Substitutions in an antibody Fv designed against triose-phosphate isomerase

The target is triose-phosphate isomerase from Helicobacter pylori.

Target sequence: LKIHTLLIGHSERRVLLKESPSFLKEKFDFFKDKNFKIVYCIGEELITREKGFKAVKEFLSEQLETIDLNYSNLIVAYEPIWAIGTKKSASLEDIYLTHGFLKQILNQKTPLLYGGSVNAQNAKEILGIDSVDGLLIGSASWELENFKTIISFL

Starting Fv, numbered sequentially along each chain: VH: QVHLVQSGAEVKEPGSSVTVSCKASGGSFDDSYFSWVRQAPGQGLEWMGGIDLPLDYATSAQRFQGRVTFTADESTTTVYMDLSSLRSDDTAVYYCARREFRLGGSDDSSSGGTEVSWGQGTLVTVSS VL: EIVMTQSPATLSLSSGERATLSCRASRSINKYLAWYQQKPGQAPRLLIYDASKLATGFSARFAGSGSGTEFTLTISSLQSEDSAIYYCQQYNPDGPYTFGQGTKVEIK

A model of the two together, with the target as the first chain:
Amino acid sequence: LKIHTLLIGHSERRVLLKESPSFLKEKFDFFKDKNFKIVYCIGEELITREKGFKAVKEFLSEQLETIDLNYSNLIVAYEPIWAIGTKKSASLEDIYLTHGFLKQILNQKTPLLYGGSVNAQNAKEILGIDSVDGLLIGSASWELENFKTIISFL
Amino acid sequence: QVHLVQSGAEVKEPGSSVTVSCKASGGSFDDSYFSWVRQAPGQGLEWMGGIDLPLDYATSAQRFQGRVTFTADESTTTVYMDLSSLRSDDTAVYYCARREFRLGGSDDSSSGGTEVSWGQGTLVTVSS
Amino acid sequence: EIVMTQSPATLSLSSGERATLSCRASRSINKYLAWYQQKPGQAPRLLIYDASKLATGFSARFAGSGSGTEFTLTISSLQSEDSAIYYCQQYNPDGPYTFGQGTKVEIK
């Protein structure tokens, strides 16, 4: 079994494995050259969010500058670190603001997913936001579960 | 304390334009959504549009598209509504209203409310 | 554009009675519904937000309920100062926002 979809920049790898922007760029470019579908994950820590939305915008912009945003097989997933695995999702307003901002940066054709603590109760509400193209569910395992999650969305 | 002070009443001729200003004090100007709402004599409230300052993005109600522009000046904490090609049925009181976004995460429904502040209103009369 | 429809147009009741005002959205607006109270010559006042949360400065006699497309404002014991026009407004995050046409509440 060969998997052609890859998750890059997930919070676990950024925070726990300390993967730097330069390392992530190298990984991205390597798999881009192999025509992988890449789900590039971005998300701020709580300390950044506590500084306000301007700080969040700057932080996420820097994470996006790492990679080629014009890559045709790129998918971006917004997963605020403080919402992962906490049973708390960002509010619909938080998602609206953050996804609204990200859509101003991303290529119009690039899908943008939300991946906080999504459940059956909030999934339809989150998908009702125009700037949310889909959901990233089940972030505990970044290989098979993330692939299955992307397929269940699509 | 959040306060909104609007510019004074205006009398305009058909075909002209009007700009109503709304100066905000208090709160976080940059974290606000400003709406413009008008009320013709004896009529209900009509949302005209607004400006989302966090996203620097304006929307307008479909019936005003092409005639209304919303802008903001961060340095003076003032928002503006410009309505062009005025006609007699544009005679109304024009209100600005401010809603401050709160970044959530840990801010559930249990404590912070979203307060909405209204300006005092600006009467615009379009003579026939 | 989301159309907001209020009923009844006028509600005429005696002091102490329970008033029930309805607001219907043409498509789901989740919980993003506000109720405003407006008295003659005054700007509207926010009364209820997020469908059910009471704004500062209003009595617990006012309660909002509903989600999706059907919403209700209840005044449990009508007082003379509650005579006003009540508007519902949707503010779904993607906008645009819209108001209902209003319900006038009168004390007999």
């Amino acid at each position: 079994l060969k998997i052609h979809t890859l998750l890059i920049g997930h919070s676990e790898r950024r925070v726990l494995l300390k993967e730097s922007p330069s390392f992530l760029k190298e990984k991205f470019d390597f798999f881009k050259d192999k025509n992988f579908k890449i789900v590039y994950c971005i998300g701020e820590e709580l300390i950044t969010r506590e500084k306000g939305f301007k700080a969040v915008k700057e932080f996420l912009s820097e994470q996006l500058e790492t990679i080629d945003l014009n890559y045709s097989n790129l998918i971006v997933a917004y997963e605020p670190i403080w919402a992962i695995g906490t049973k708390k999702s960002a509010s619909l307003e938080d998602i609206y603001l953050t996804h609204g901002f990200l859509k101003q940066i991303l290529n119009q054709k690039t899908p943008l997913l939300y991946g906080g603590s999504v459940n059956a109760q909030n999934a339809k509400e989150i998908l009702g936001i125009d700037s949310v193209d889909g959901l990233l569910i089940g972030s505990a395992s970044w290989e098979l579960e993330n692939f299955k999650t992307i397929i269940s969305f699509l | 304390q959040v306060h909104l002070v609007q510019s004074g009443a205006e009398v305009k001729e058909p075909g002209s334009s009007v700009t109503v200003s709304c100066k905000a004090s208090g709160g976080s100007f940059d974290d606000s959504y400003f709406s413009w709402v008008r009320q013709a004599p004896g009529q209900g409230l009509e949302w005209m549009g607004g400006i989302d300052l966090p996203l620097d993005y304006a929307t307008s109600a479909q019936r005003f598209q092409g005639r209304v522009t919303f802008t903001a000046d961060e340095s003076t904490t003032t928002v503006y509504m410009d309505l062009s090609s005025l006609r007699s049925d544009d005679t109304a009181v024009y209100y600005c209203a401010r809603r401050e976004f709160r970044l959530g995460g840990s801010d559930d429904s249990s404590s912070g409310g979203t307060e909405v502040s209204w300006g005092q209103g600006t009467l615009v009369t379009v003579s026939s | 554009e989301i159309v907001m429809t209020q009923s009844p147009a006028t509600l005429s009741l005696s002091s102490g009675e329970r008033a029930t005002l309805s607001c219907r959205a043409s498509r789901s607006i989740n919980k993003y519904l506000a109720w405003y109270q407006q008295k003659p010559g005054q700007a509207p006042r926010l009364l209820i937000y997020d469908a059910s949360k009471l704004a500062t400065g209003f009595s617990a006699r006012f309660a909002g309920s509903g989600s999706g497309t059907e919403f209700t404002l209840t005044i449990s014991s009508l007082q003379s100062e509650d005579s006003a026009i009540y508007y519902c407004q949707q503010y779904n995050p993607d906008g645009p926002y819209t108001f209902g046409q209003g319900t006038k509440v009168e004390i007999k």

All structures and binding effects described here come from computation, not measurement.

The first trial makes the heavy-chain substitution R99Y in CDR-H3, where the arginine forms a salt bridge with target E93. The change sharply decreases predicted affinity. The variant cannot be placed reliably on the target, but tyrosine cannot supply the positive charge that paired with the glutamate, and its ring may also fit poorly.

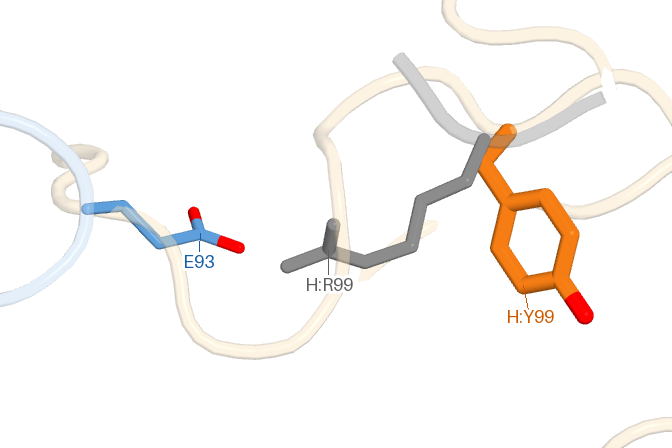
Heavy-chain R99Y laid onto the parent's pose near target E93, with the old side chain gray, the new one orange and target residues blue. These views use one predicted model apiece and draw its polar contacts as dashes; the description keeps to bonds found in a majority of the models.

The next trial combines heavy-chain L55N and R102W. In CDR-H2, L55 rests against target Y96, L97, G100 and F101, with a backbone hydrogen bond to Q104; in CDR-H3, R102 only grazes target D94. In silico, the pair should lower affinity greatly. No dependable pose emerges. A polar amide probably suits the leucine's hydrophobic surroundings poorly, although the two effects cannot be separated.

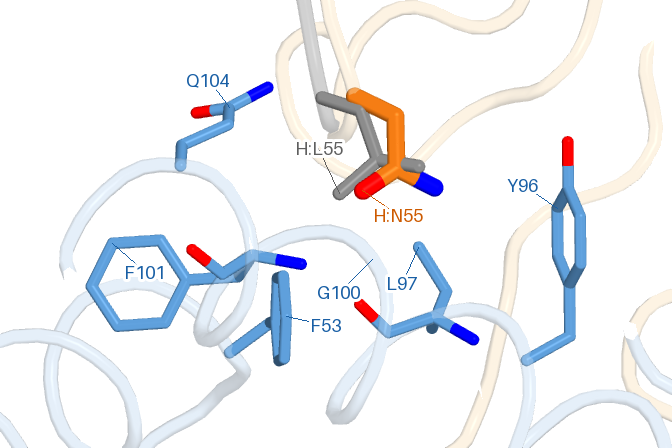
Heavy-chain L55N with target F53, Y96, L97, G100, F101 and Q104.

Light-chain Y32M replaces a CDR-L1 tyrosine lying against target L92 and E93. Computationally, this variant binds comparably to the parent sequence, which is retained. Methionine only brushes target L92, suggesting that the ring's packing contributes little.

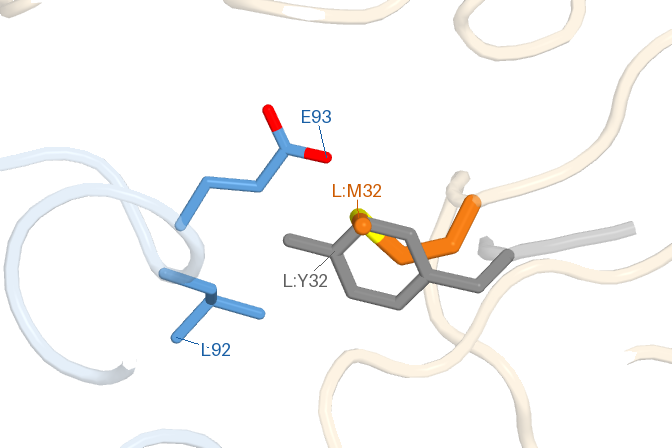
Light-chain Y32M with target L92 and E93.

Heavy-chain L55Y puts an aromatic ring where leucine meets target Y96, L97, G100 and F101. The prediction is a severe impairment, with no trustworthy pose. Because this substitution stands alone, it shows the position to be sensitive; perhaps the site cannot accommodate the longer, flatter side chain.

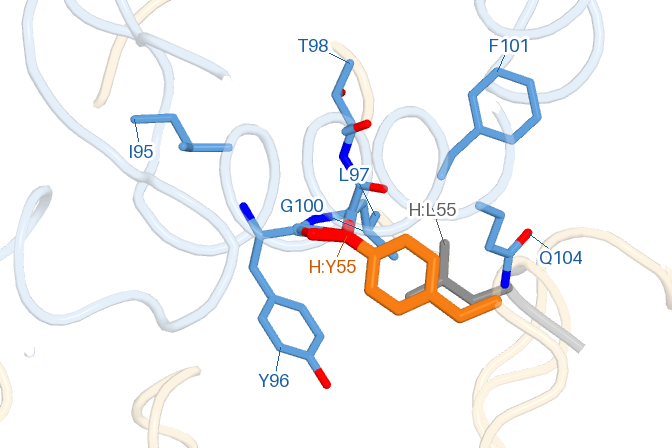
Heavy-chain L55Y with target Y96, L97, G100, F101 and Q104.

Heavy-chain Y57T changes a CDR-H2 tyrosine that has no persistent contact with the target. The change increases predicted affinity and enters the parent sequence. Threonine makes only glancing contact with target Q104, too little to explain the gain. The smaller residue may help the loop settle.

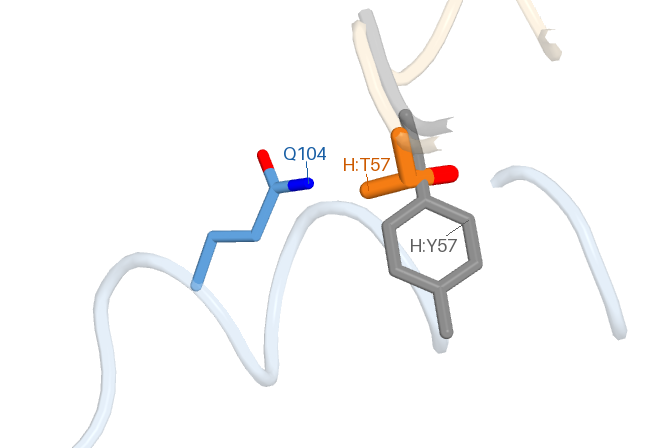
Heavy-chain Y57T with target Q104.

Heavy-chain L55W exchanges the leucine lying on target Y96, L97, G100 and F101 for tryptophan. In silico, it should lower affinity greatly, and the binding geometry is left uncertain. Tryptophan offers ample nonpolar surface, so the likely lesson is that hydrophobicity must come with a suitable size and shape.

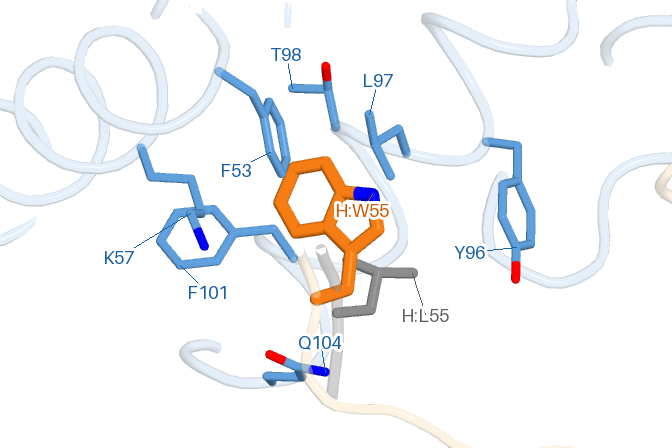
Heavy-chain L55W laid onto the parent's pose, with target F53, K57, Y96, L97, F101 and Q104.

Heavy-chain P54G removes a CDR-H2 proline that contacts target F53 and L97 and hydrogen-bonds through its backbone to K57. Computationally, the variant binds about as well as the parent sequence and is not adopted. Glycine keeps the backbone bond but loses the packing. Heavy-chain D31 now meets target F53 and hydrogen-bonds to its backbone, while heavy-chain D52 loses its bond to target Y96. Light-chain D94 gives up both a hydrogen bond and a like-charge approach to target D130. These gains and losses plausibly cancel.

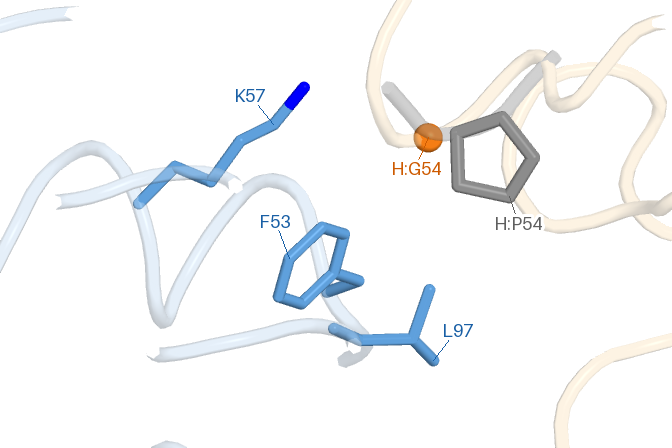
Heavy-chain P54G with target F53, K57 and L97.

Heavy-chain L103F is tried with light-chain S28L. The CDR-H3 leucine touches target F53, whereas the CDR-L1 serine has no regular partner. The predicted result is no clear change, and neither is kept. Phenylalanine spreads across target G52, F53, V56, D94 and L97, and the new leucine grazes target K124. A broader contact surface need not mean stronger predicted binding.

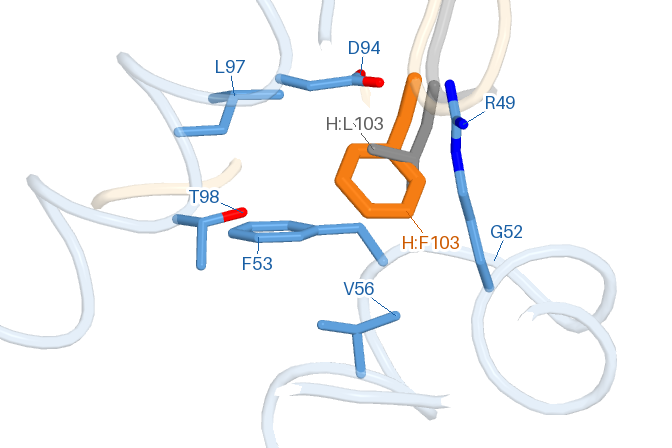
Heavy-chain L103F with target G52, F53, V56, D94 and L97.

Heavy-chain R99S puts a small polar residue in place of the arginine paired with target E93. The change decreases predicted affinity. Serine makes no lasting target contact, and since it is unlikely to crowd anything, the missing salt bridge is the probable cause.

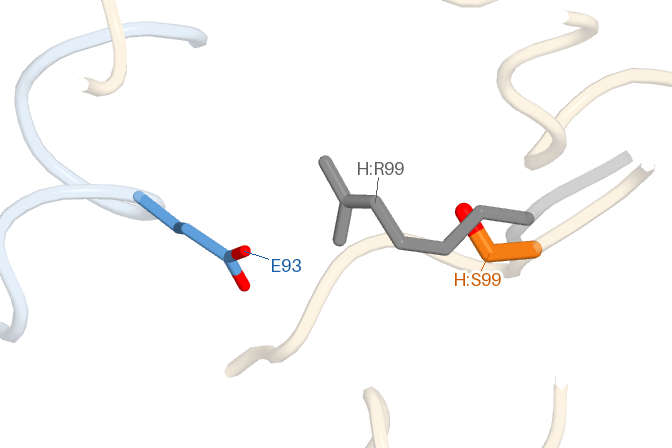
Heavy-chain R99S with target E93.

Heavy-chain L55P replaces the leucine that contacts target Y96, L97, G100 and F101 and bonds through its backbone to Q104. In silico, affinity should fall steeply. No reliable complex is obtained, but proline has less reach than leucine and constrains the backbone, so both packing and hydrogen bonding could suffer.

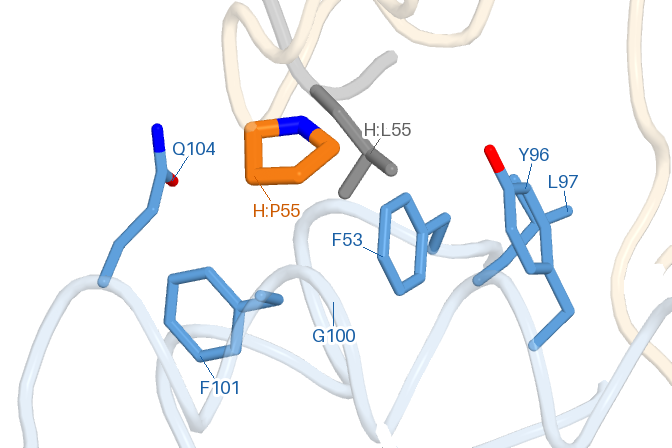
Heavy-chain L55P with target F53, Y96, L97, G100, F101 and Q104.

Heavy-chain G105T adds a side chain to a CDR-H3 glycine whose backbone hydrogen-bonds to target D94. Computationally, the variant binds comparably to the parent sequence, and glycine stays. Threonine loses that bond and leans against target W82, apparently an even exchange.

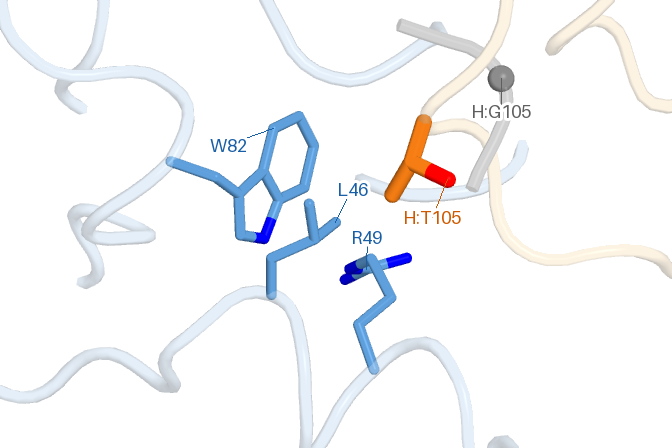
Heavy-chain G105T, with the parent laid onto the new pose, near target L46, R49 and W82.

Heavy-chain P54K is paired with light-chain S28R. The proline contacts target F53 and L97, with its backbone bonded to K57; the serine has no consistent contact. The prediction is a large impairment. Lysine preserves the proline's contacts and arginine finds no stable partner, so the contacts do not explain the loss, and neither substitution can be singled out.

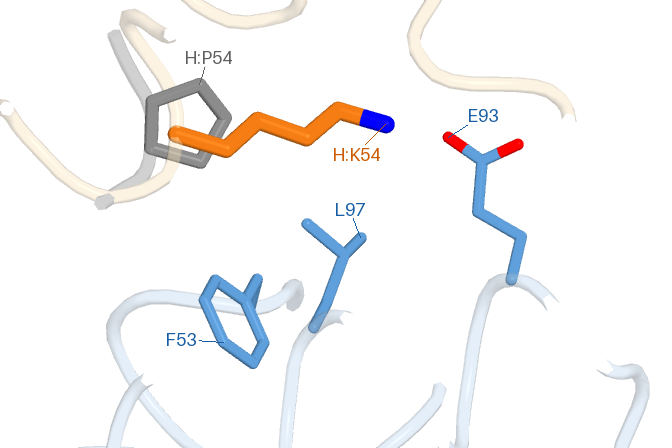
Heavy-chain P54K with target F53, E93 and L97.

Light-chain S28N alters that same unengaged serine on its own. The change leaves predicted affinity essentially unaltered and is not carried forward. Asparagine also forms no lasting contact, consistent with a position peripheral to the interface.

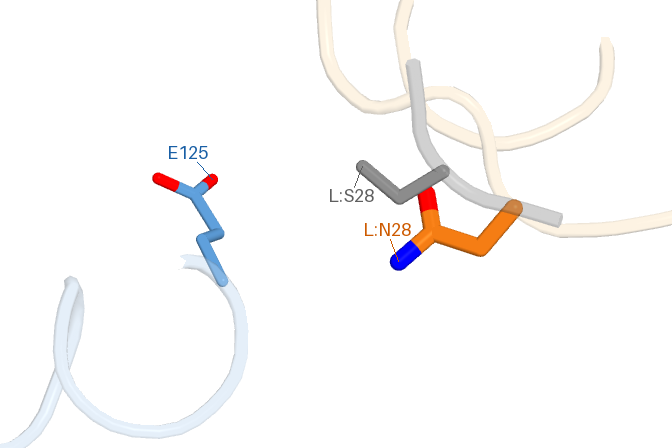
Light-chain S28N with target E125.

Heavy-chain F101Y and S110Y are made together in CDR-H3, where F101 lies against target E93 and S110 has no regular contact. In silico, the pair should raise affinity, and both join the parent sequence. Y101 contacts target E93 and L97, while Y110 also reaches target E93. The rings may improve packing around the salt bridge, though their separate contributions are unknown.

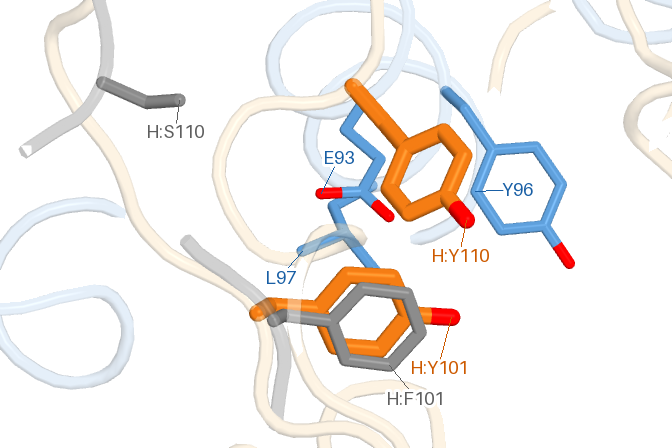
Heavy-chain F101Y and S110Y with target E93, Y96 and L97.

Heavy-chain R99K exchanges the arginine paired with target E93 for lysine. Computationally, the variant binds much like the parent sequence, which keeps arginine. Lysine preserves the salt bridge. Taken with the tyrosine and serine results, this suggests that positive charge matters more here than arginine's particular shape.

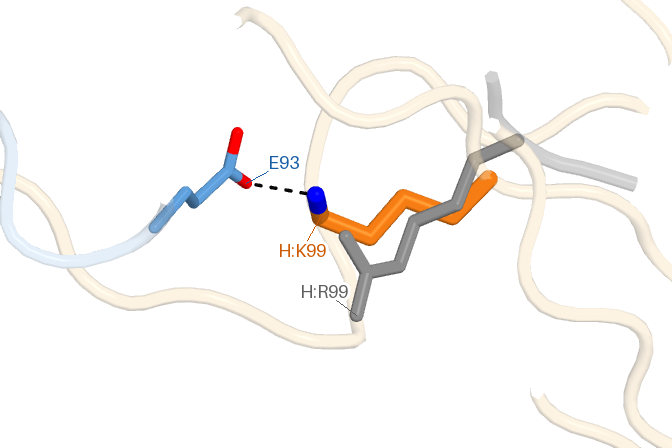
Heavy-chain R99K with target E93.

Heavy-chain D31E lengthens a CDR-H1 aspartate that only brushes target F53. The prediction is an improvement, and the substitution enters the parent sequence. Glutamate rests against target F53 and hydrogen-bonds to its backbone, although heavy-chain S106 loses contact with target K88. The extra methylene probably brings the carboxylate within easier bonding reach.

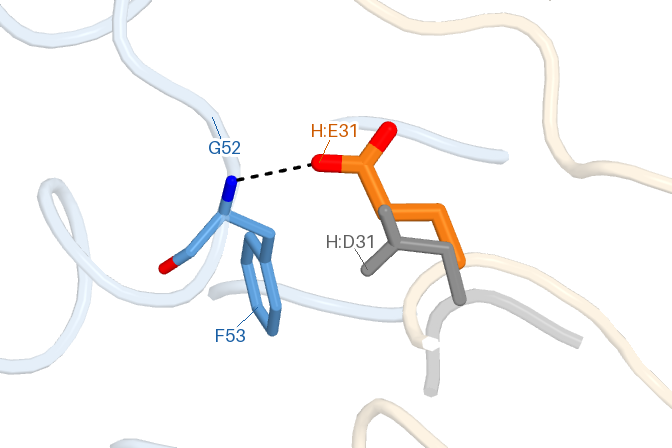
Heavy-chain D31E with target G52 and F53.

Heavy-chain L55Y is now combined with heavy-chain D108E. The leucine still sits against target Y96, L97, G100 and F101, while the CDR-H3 aspartate has no persistent partner. Together the changes sharply decrease predicted affinity and leave no credible pose. L55Y is the likelier cause, given its similar effect alone in an earlier background.

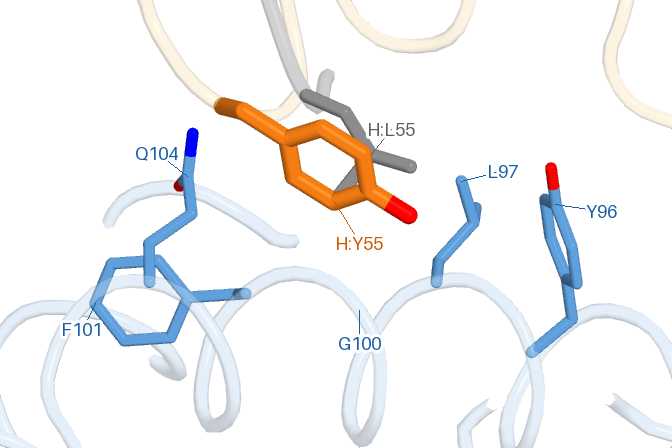
Heavy-chain L55Y with target Y96, L97, G100, F101 and Q104.

The best design carries heavy-chain D31E, Y57T, F101Y and S110Y, with the light chain unchanged. It is predicted to bind far better than the starting Fv, and its interface is modelled with confidence.

Final sequence: VH: QVHLVQSGAEVKEPGSSVTVSCKASGGSFDESYFSWVRQAPGQGLEWMGGIDLPLDTATSAQRFQGRVTFTADESTTTVYMDLSSLRSDDTAVYYCARREYRLGGSDDSYSGGTEVSWGQGTLVTVSS VL: EIVMTQSPATLSLSSGERATLSCRASRSINKYLAWYQQKPGQAPRLLIYDASKLATGFSARFAGSGSGTEFTLTISSLQSEDSAIYYCQQYNPDGPYTFGQGTKVEIK

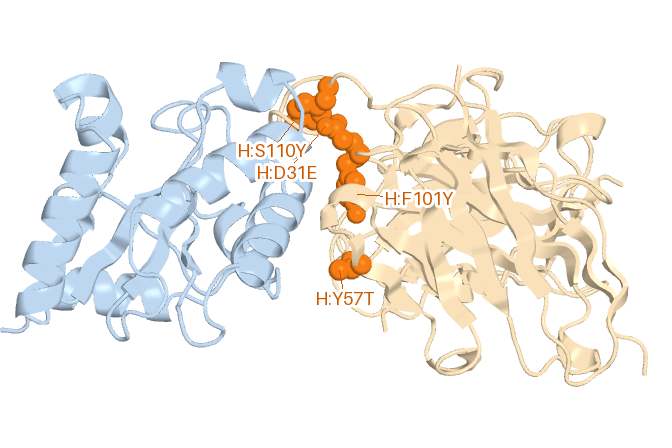
The final complex, with the target pale blue, the binder pale orange and side chains that differ from the start as orange spheres.

The predictions favor an interface anchored by heavy-chain positions 55 and 99. Position 55 calls for leucine, whose compact, branched side chain appears to suit the patch formed by target Y96, L97, G100 and F101. Position 99 calls for a positive charge, arginine or lysine, opposite target E93.

Around these anchors, the predictions favor heavy-chain glutamate at 31 to reach the backbone of target F53, threonine over tyrosine at 57, and tyrosines at 101 and 110 as a pair, although neither T57 nor Y110 is a prominent contact in the final model. That model also pairs heavy-chain D30 and framework E74 with target K54, packs heavy-chain P54 and L103 against target L97, and bonds the CDR-H3 backbone to target E93 and D94. Light-chain P93 engages target Y96.

The changes to avoid, by these predictions, are removal of the charge at heavy-chain 99 and aromatic residues or proline at heavy-chain 55. Heavy-chain L55N with R102W, and heavy-chain P54K with light-chain S28R, are disfavored as combinations. Matched charge and close fit appear to count for more on this target than added bulk.